The site on this PorT family protein from Hymenobacter posed a problem of mixed chemistry. A helical stretch displayed leucine, methionine and tyrosine, with charged and polar groups close by. A binder had to cover the greasy surface without leaving polar groups stripped of water and unpaired. All structures and binding outcomes here came from computation, not experiment.

Target sequence: MKKITLLFLGLLAAELGYAQTTEVSLHLTSGLSNFRGKNATETTAIMVPDNEAVPPYKYLYTLMDVPYAADPFGKKLGVSYGAAAQVQHVTARHLVFGAQGGYEVLRSRTPIFVVFDKHDFGLSAKGHATLANSFINLHPFVGYRLTRGPLDYDLTVGPEIGLLQRSHETAEATLTDFKDAAYTTDLERSQRKVDVRARLNATVYYHRLGFSLGYSLGLSKYRPDYASSSEQLYSQVFRTGISYRIGV

Starting binder, a 71-residue miniprotein: MEKEIDIKLNDEDLKGKAKLDGDNIILKLYSDDGDVELKLVKDNGYSMYDKDDNSYPIPKKNFEKLKKAAE

Modelled complex:
Amino acid sequence: MKKITLLFLGLLAAELGYAQTTEVSLHLTSGLSNFRGKNATETTAIMVPDNEAVPPYKYLYTLMDVPYAADPFGKKLGVSYGAAAQVQHVTARHLVFGAQGGYEVLRSRTPIFVVFDKHDFGLSAKGHATLANSFINLHPFVGYRLTRGPLDYDLTVGPEIGLLQRSHETAEATLTDFKDAAYTTDLERSQRKVDVRARLNATVYYHRLGFSLGYSLGLSKYRPDYASSSEQLYSQVFRTGISYRIGV
Amino acid sequence: MEKEIDIKLNDEDLKGKAKLDGDNIILKLYSDDGDVELKLVKDNGYSMYDKDDNSYPIPKKNFEKLKKAAE
């Protein structure tokens, strides 16, 4: 009796170990994102265009004509979120490969310590600028699955291509000496439409439910090159997520 | 080719020279205190750069008005 049961369980385990399966899953993610590199900033200012400034600043402000953060590409982490769908195949040798596609809002923050208003005089302030970049993400991946009891542990890696849909700056700062005086920004920013990243994920599944940790390292320059210089500004994303495997 | 421009933007008269460089504009605005040199770039958005490579946002409407004046 026991020897026949162990043989049967052994044969079932072998069949499961060699089986190739296809899994479809839905993912909800949250995370923290920022910018890295030489041109990522720790602090910034709100600039209020002064239409009464003297040349040459008068012409700059005439062309800009809205308040803006001097540098919105901050090192401070912002809260990010998204949703995705995934298809993956698990081979008999426990290799995992597939692709994820989804929509994600990557947010980063830059502390504001000063406002420059009409008199070019720095006014001490406190606040944050937030840059919210909305992406459609495409992430093919390969990896390995370790199964222990009811748990599947996946480690996956692959490229990620972010297709920018919107780049939106908002900022708010309050003057330290005049607490009723608040300054805001609200504008669309320009930046590169395609963000190329390397992405690593670790996921644990219990039956249909999954929990993931992820990291994306931006590899492409985030702002477009201009003719005479080069910038070192790259995205960085830390993710956590929950997922649901359909038909498992 | 450089082209003389004389346009009004946000109640301000802008006089200078503009040269198209593909989708970009090389802009030199006349001033009593010296000319202001800017490179206006259209690359997935609208930006302008000064001679020290400082970057500033520019509204699309203002960029396109300058481009039209330079054509």

Each mutant changed the binder and was compared with the baseline, the best design up to that point.

## Mutant 1: strand 5

Tyrosine 46, which only grazed target Ser190, was changed to tryptophan. The mutant ranked level with the baseline and was set aside. The larger ring found no steady partner, so its extra surface probably went unused.

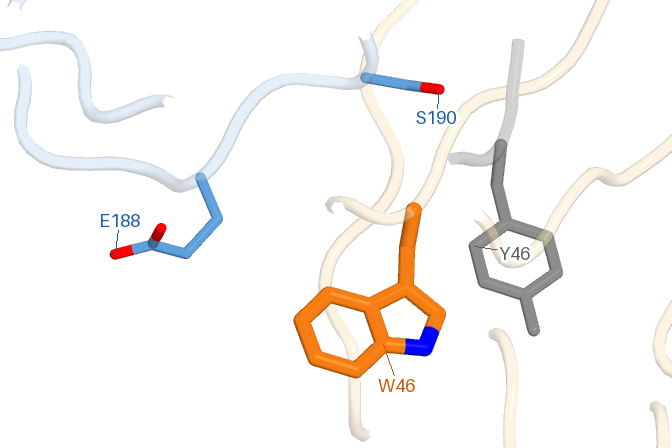
Tyrosine 46 to tryptophan near target Glu188 and Ser190, with the old side chain gray, the new one orange and target residues blue. Here and below, any dashes link polar atoms that lie close in one sampled model; the discussion ignores those that don't recur across predictions.

## Mutant 2: a loop

Aspartate 43, resting against target Pro224, became lysine. Predicted binding was essentially unchanged, and the baseline stayed. Lys43 made a backbone hydrogen bond with target Ser190, while binder Ser31 lost contact with target Tyr59. Charge here seemed to matter little.

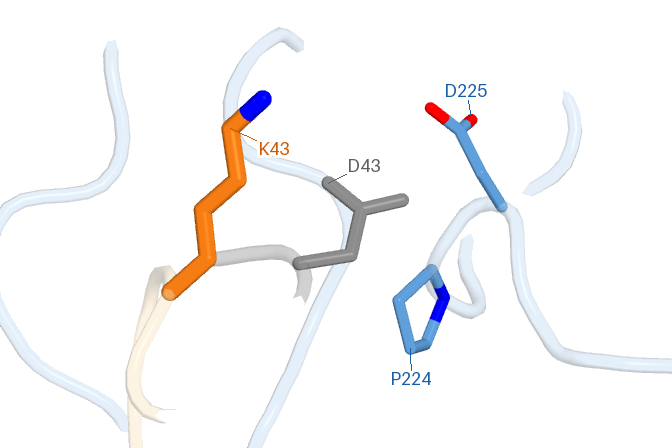
Aspartate 43 to lysine, with target Pro224 and Asp225.

## Mutant 3: strand 6

Proline 57 lay against target Tyr68 and Leu187 and was mutated to methionine. This was predicted to improve binding, and the mutant became the baseline. Met57 kept both contacts and added a backbone hydrogen bond to Tyr68, plausibly because methionine has the amide hydrogen that proline lacks. Binder Lys61 also gained a salt bridge to target Asp65.

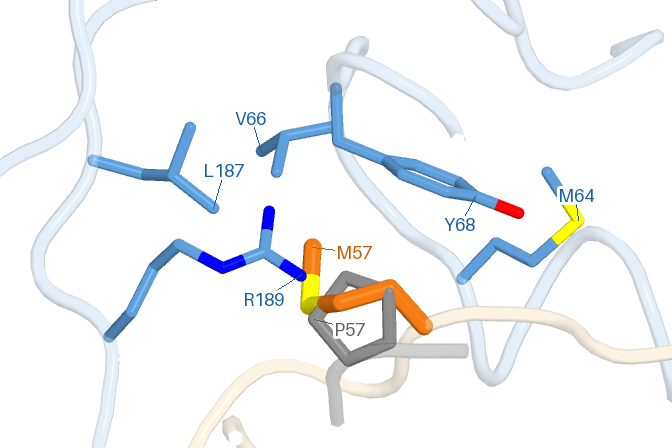
Proline 57 to methionine, with target Tyr68 and Leu187.

## Mutant 4: a loop

Glycine 45, whose backbone hydrogen-bonded to that of target Ser190, became valine. The mutant scored far below the baseline and was dropped. No reliable complex emerged. Valine branches right beside the backbone, which may have strained this loop.

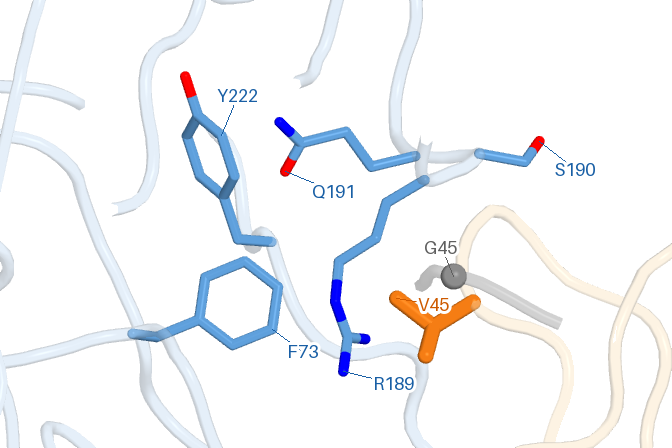
Glycine 45 to valine, with target Arg189, Ser190 and Gln191.

## Mutant 5: strand 5 and a loop

This mutant combined tyrosine 46 to methionine with proline 59 to phenylalanine. The tyrosine had contacted target Ser190, and the proline target Met64 and Asp65. The pair was computed to be strongly unfavorable and was discarded. Without a dependable bound model, neither mutation could be singled out.

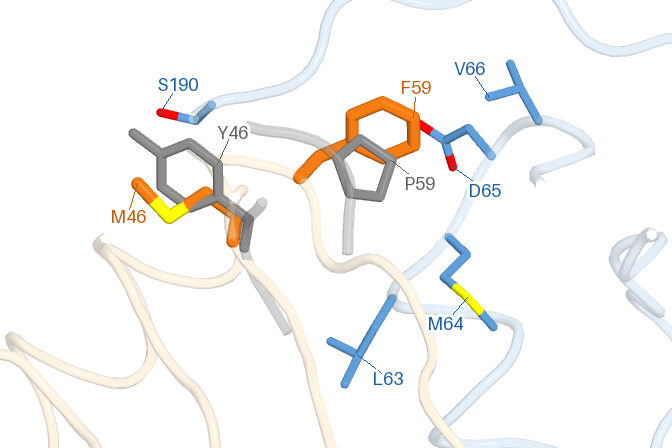
Proline 59 to phenylalanine and tyrosine 46 to methionine, with target Met64, Asp65 and Ser190.

## Mutant 6: a loop and strand 5

Serine 31 to isoleucine was paired with tyrosine 46 to tryptophan. The serine had brushed target Pro55, Pro56 and Tyr59, and the tyrosine lay on target Ser190. Ranking far lower, the mutant was left behind, its placement uncertain. Tryptophan had been tolerated on the earlier baseline, so crowding by isoleucine was the likelier, though unproven, cause.

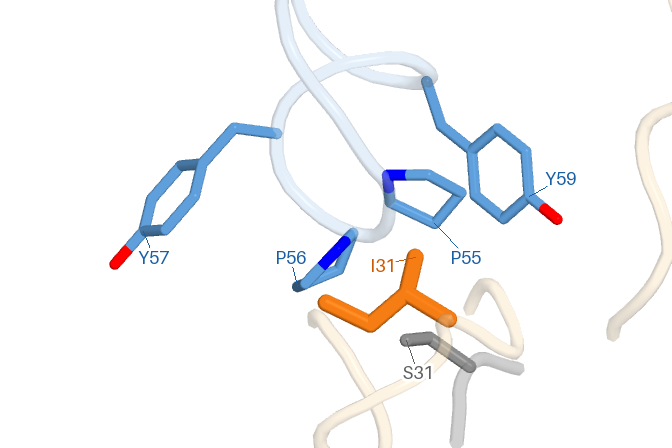
Serine 31 to isoleucine, overlaid on the earlier design's pose, with target Pro55, Pro56 and Tyr59.

## Mutant 7: strands 2 and 4

Glutamate 12 to leucine came with leucine 38 to phenylalanine. The glutamate had touched target Thr62 and formed a salt bridge with target Lys58, while the leucine skimmed target Leu63. The combination was expected to reduce affinity and was not kept. No trustworthy pose resulted. Losing the charge pair or adding ring bulk could each have contributed.

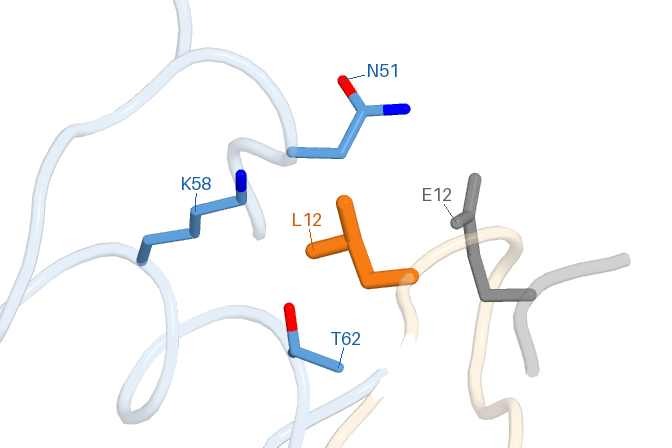
Glutamate 12 to leucine, with target Lys58 and Thr62.

## Mutant 8: strand 5

Tyrosine 49, which had no lasting target contact, became isoleucine. The mutant scored above the baseline and replaced it. Ile49 packed against target Tyr226, and binder Val36 gained contact with target Tyr59. Isoleucine favors strands, so it may also have steadied the sheet.

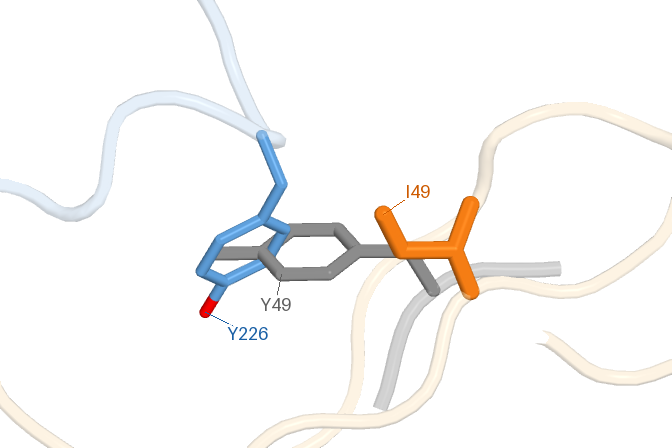
Tyrosine 49 to isoleucine, with target Tyr226.

## Mutant 9: the helix

Asparagine 62 hydrogen-bonded to target Asp65 and the backbone of target Leu63, and was changed to histidine. This was predicted to impair binding severely, so asparagine stayed. The complex could not be modelled with confidence. A bulkier ring perhaps could not reproduce the small amide's bonding geometry.

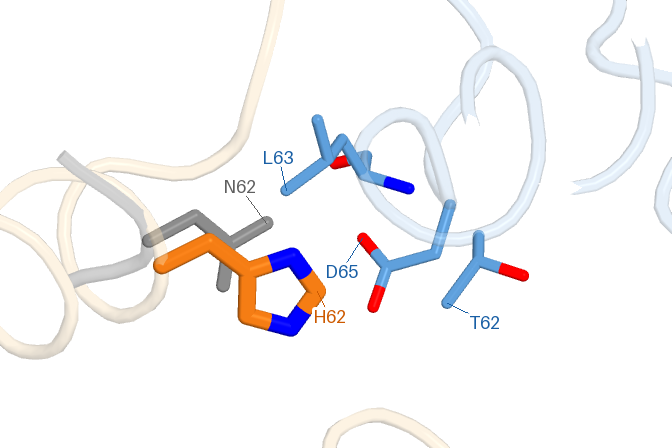
Asparagine 62 to histidine, with target Leu63 and Asp65.

## Mutant 10: strand 3 and a loop

Tyrosine 30 to methionine accompanied aspartate 43 to asparagine. The tyrosine had made a backbone hydrogen bond with target Tyr59. The aspartate had touched target Pro224 and hydrogen-bonded to the backbone of target Asp225, despite their like charges. The mutant ranked far lower and was abandoned. With no credible pose, the cause remained unclear, although removing a like-charge pairing was evidently not enough.

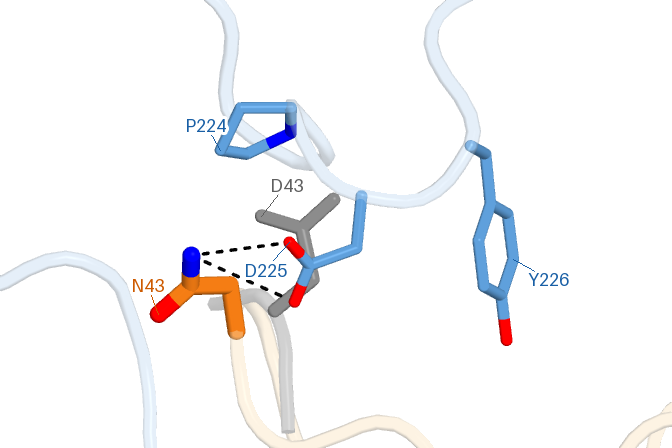
Aspartate 43 to asparagine, with target Pro224 and Asp225.

## Mutant 11: two loops

Asparagine 10 to lysine was joined by glycine 45 to glutamine. The asparagine had hydrogen-bonded to target Asp65 and the backbone of target Thr62, while the glycine now only grazed target Ser190 and Gln191. Together they were expected to enhance affinity greatly, and both entered the baseline.

Lys10 formed a salt bridge with Asp65 and a hydrogen bond to its backbone. Gln45, which unlike valine is unbranched near the backbone, reached target Phe73, and binder Asn44 gained a backbone-to-backbone hydrogen bond with Gln191. Better charge pairing and a better-seated loop may both have helped, but their shares could not be separated.

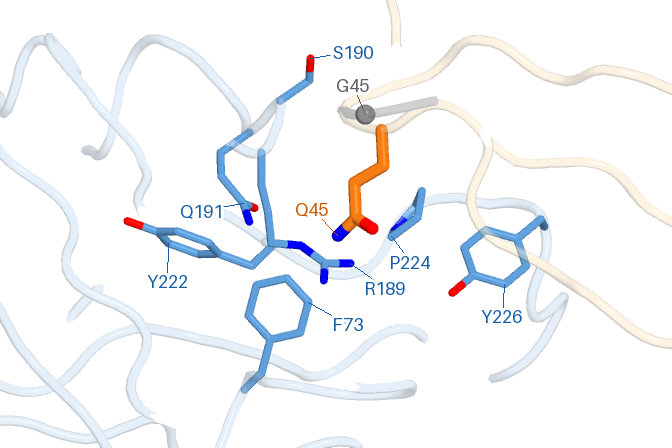
Glycine 45 to glutamine, with target Phe73, Ser190 and Gln191.

## Mutant 12: strand 1

Leucine 9, packed against target Thr62 and Leu63, became threonine. The change was computed to be highly unfavorable and was rejected. Thr9 reached only Thr62, and binder Lys10 lost its hydrogen bond to the backbone of target Asp65. The short, polar side chain probably left Leu63 poorly covered.

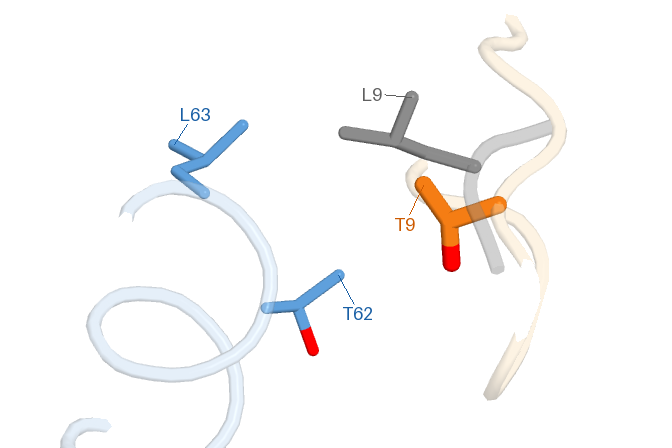
Leucine 9 to threonine, with target Thr62 and Leu63.

## Mutant 13: a loop

Asparagine 44, backbone-bonded to target Gln191 and touching target Arg192, was lengthened to glutamine. The mutant scored about even with the baseline, which stood. Gln44 kept both interactions and added packing on Gln191 and target Pro224. The backbone bond, available to either residue, probably mattered more.

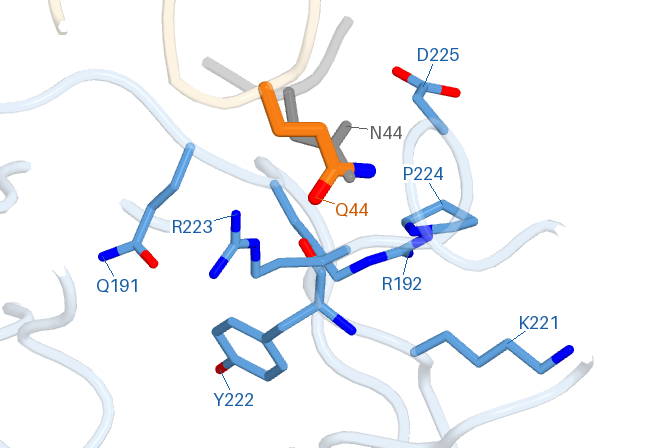
Asparagine 44 to glutamine, with target Gln191, Arg192 and Pro224.

## Mutant 14: strand 5

Methionine 48 sat against target Leu60, Leu63 and Met64 and was mutated to phenylalanine. Affinity was expected to fall sharply, and methionine was retained. Phe48 kept those partners and added target Tyr59, but binder Leu9 lost target Leu63 and binder Ser31 lost target Pro56. The rigid ring may have wedged the surfaces apart where flexible methionine fitted.

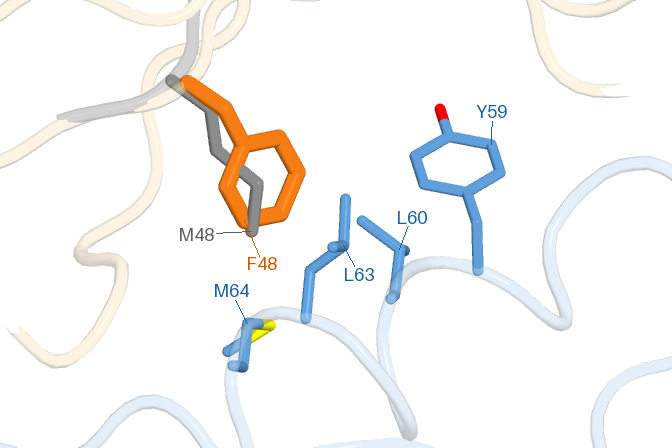
Methionine 48 to phenylalanine, with target Tyr59, Leu60, Leu63 and Met64.

## Mutant 15: a loop and strand 5

Lysine 10 to histidine was combined with serine 47 to arginine. The lysine had been salt-bridged to target Asp65, whereas the serine had no steady partner. The mutant scored far below the baseline and went no further. His10 hydrogen-bonded to Asp65 without a salt bridge, and Arg47 scarcely reached target Tyr226. Trading lysine's charge for a mostly neutral ring was a plausible cost, though not an isolated one.

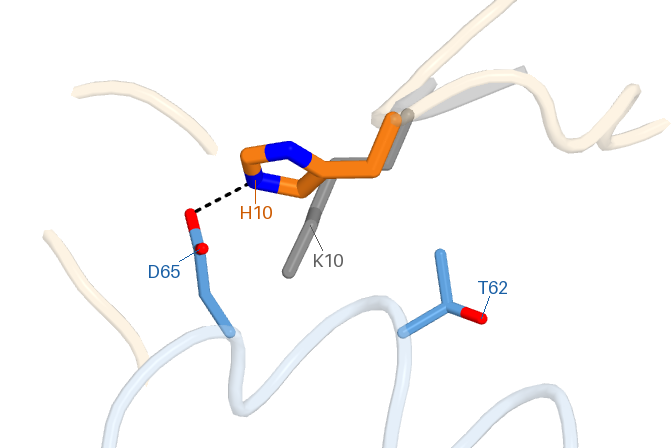
Lysine 10 to histidine, with target Thr62 and Asp65.

## Mutant 16: a loop

Proline 59, lying on target Met64 and Asp65, was changed to phenylalanine, this time alone. The mutant ranked much lower, so proline remained. Phe59 left Met64 and lay on target Asp65, Val66 and Leu187, while binder Leu9 lost target Leu63 and binder Asn44 lost its bond to target Gln191. The large ring appeared to shift the binder on the site.

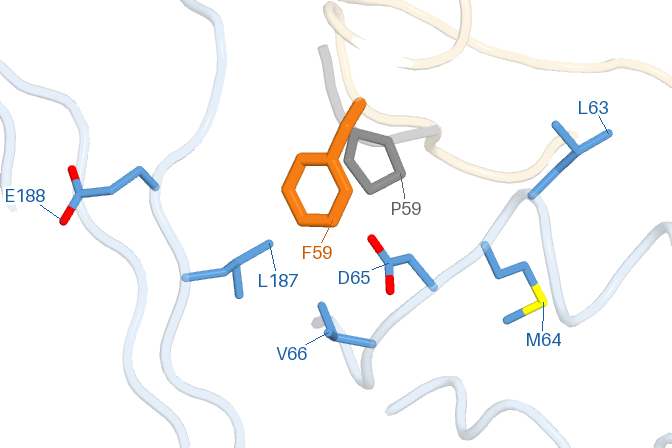
Proline 59 to phenylalanine, with target Met64, Asp65, Val66 and Leu187.

## Mutant 17: strands 2 and 6

Glutamate 12 to lysine came with serine 55 to aspartate. The glutamate had paired with target Lys58 and touched target Thr62, and the serine had brushed target Tyr68. The mutations were predicted to impair binding badly and were not adopted. Lys12 touched target Asn51 and Thr62 but made no salt bridge, and Asp55 found no stable contact. Charge reversal beside Lys58 was the natural suspect, though it was not tested alone.

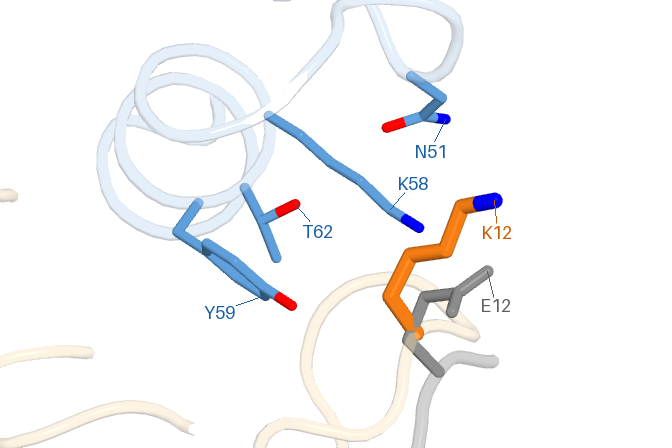
Glutamate 12 to lysine, with target Asn51, Lys58 and Thr62.

## Mutant 18: strand 2 and a loop

Leucine 14 to methionine was paired with aspartate 33 to valine. The leucine had contacted target Leu63, and the aspartate had skimmed target Pro55 and Pro56. The pair was computed to be roughly neutral, leaving the baseline in place. Met14 lay on target Tyr59 instead, and Val33 stayed peripheral. One nonpolar contact seemed to have replaced another.

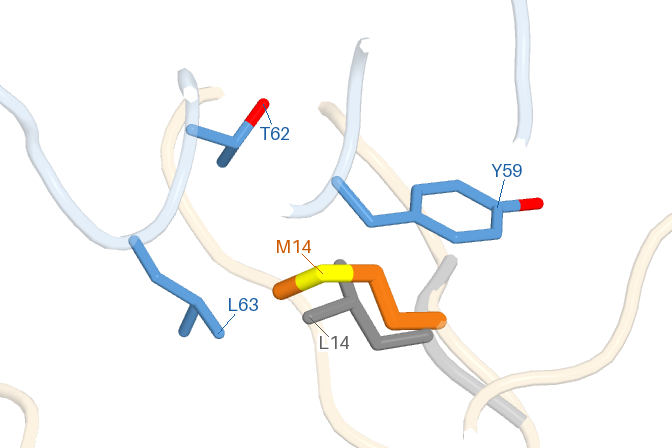
Leucine 14 to methionine, with target Tyr59 and Leu63.

## The final design

The best design was mutant 11, which ranked far above the start and had a confidently predicted interface. It carried proline 57 to methionine, tyrosine 49 to isoleucine, asparagine 10 to lysine and glycine 45 to glutamine.

Final sequence: MEKEIDIKLKDEDLKGKAKLDGDNIILKLYSDDGDVELKLVKDNQYSMIDKDDNSYMIPKKNFEKLKKAAE

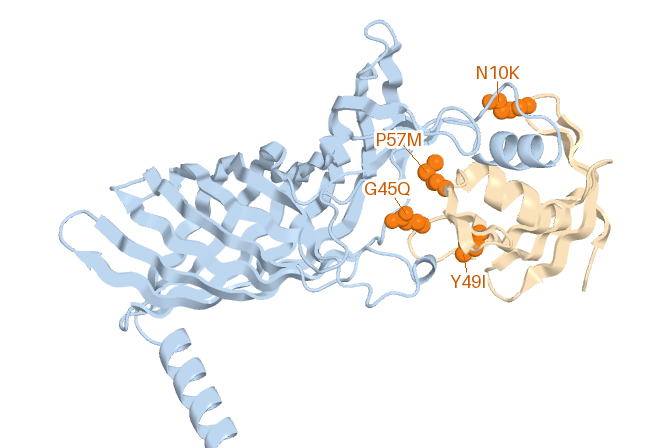
The final complex, with the target pale blue, the binder pale orange and the side chains that differ from the start as orange spheres.

## What this target wants

The predictions favored covering the target's helical Leu60, Leu63 and Met64 with fitted nonpolar side chains, notably binder Leu9, Met48 and Pro59, supported by Tyr56. Around that patch, they favored complementary charges: binder Glu12 for target Lys58, and binder Lys10 and Lys61 for target Asp65. The small amide of binder Asn62 suited the backbone of target Leu63.

Farther out, the preferred models used backbone hydrogen bonds, from binder Met57 to target Tyr68 and binder Asn44 to target Gln191, with binder Gln45 on target Phe73. Isoleucine was favored at binder position 49, although its contact with target Tyr226 did not persist in the final model.

The predictions argued against phenylalanine at binder positions 48 and 59, threonine at 9, valine at 45 and histidine at 62. Less directly, they warned against giving up the charges at 10 and 12. Extra contacts were of little predicted value when existing ones were lost to make room.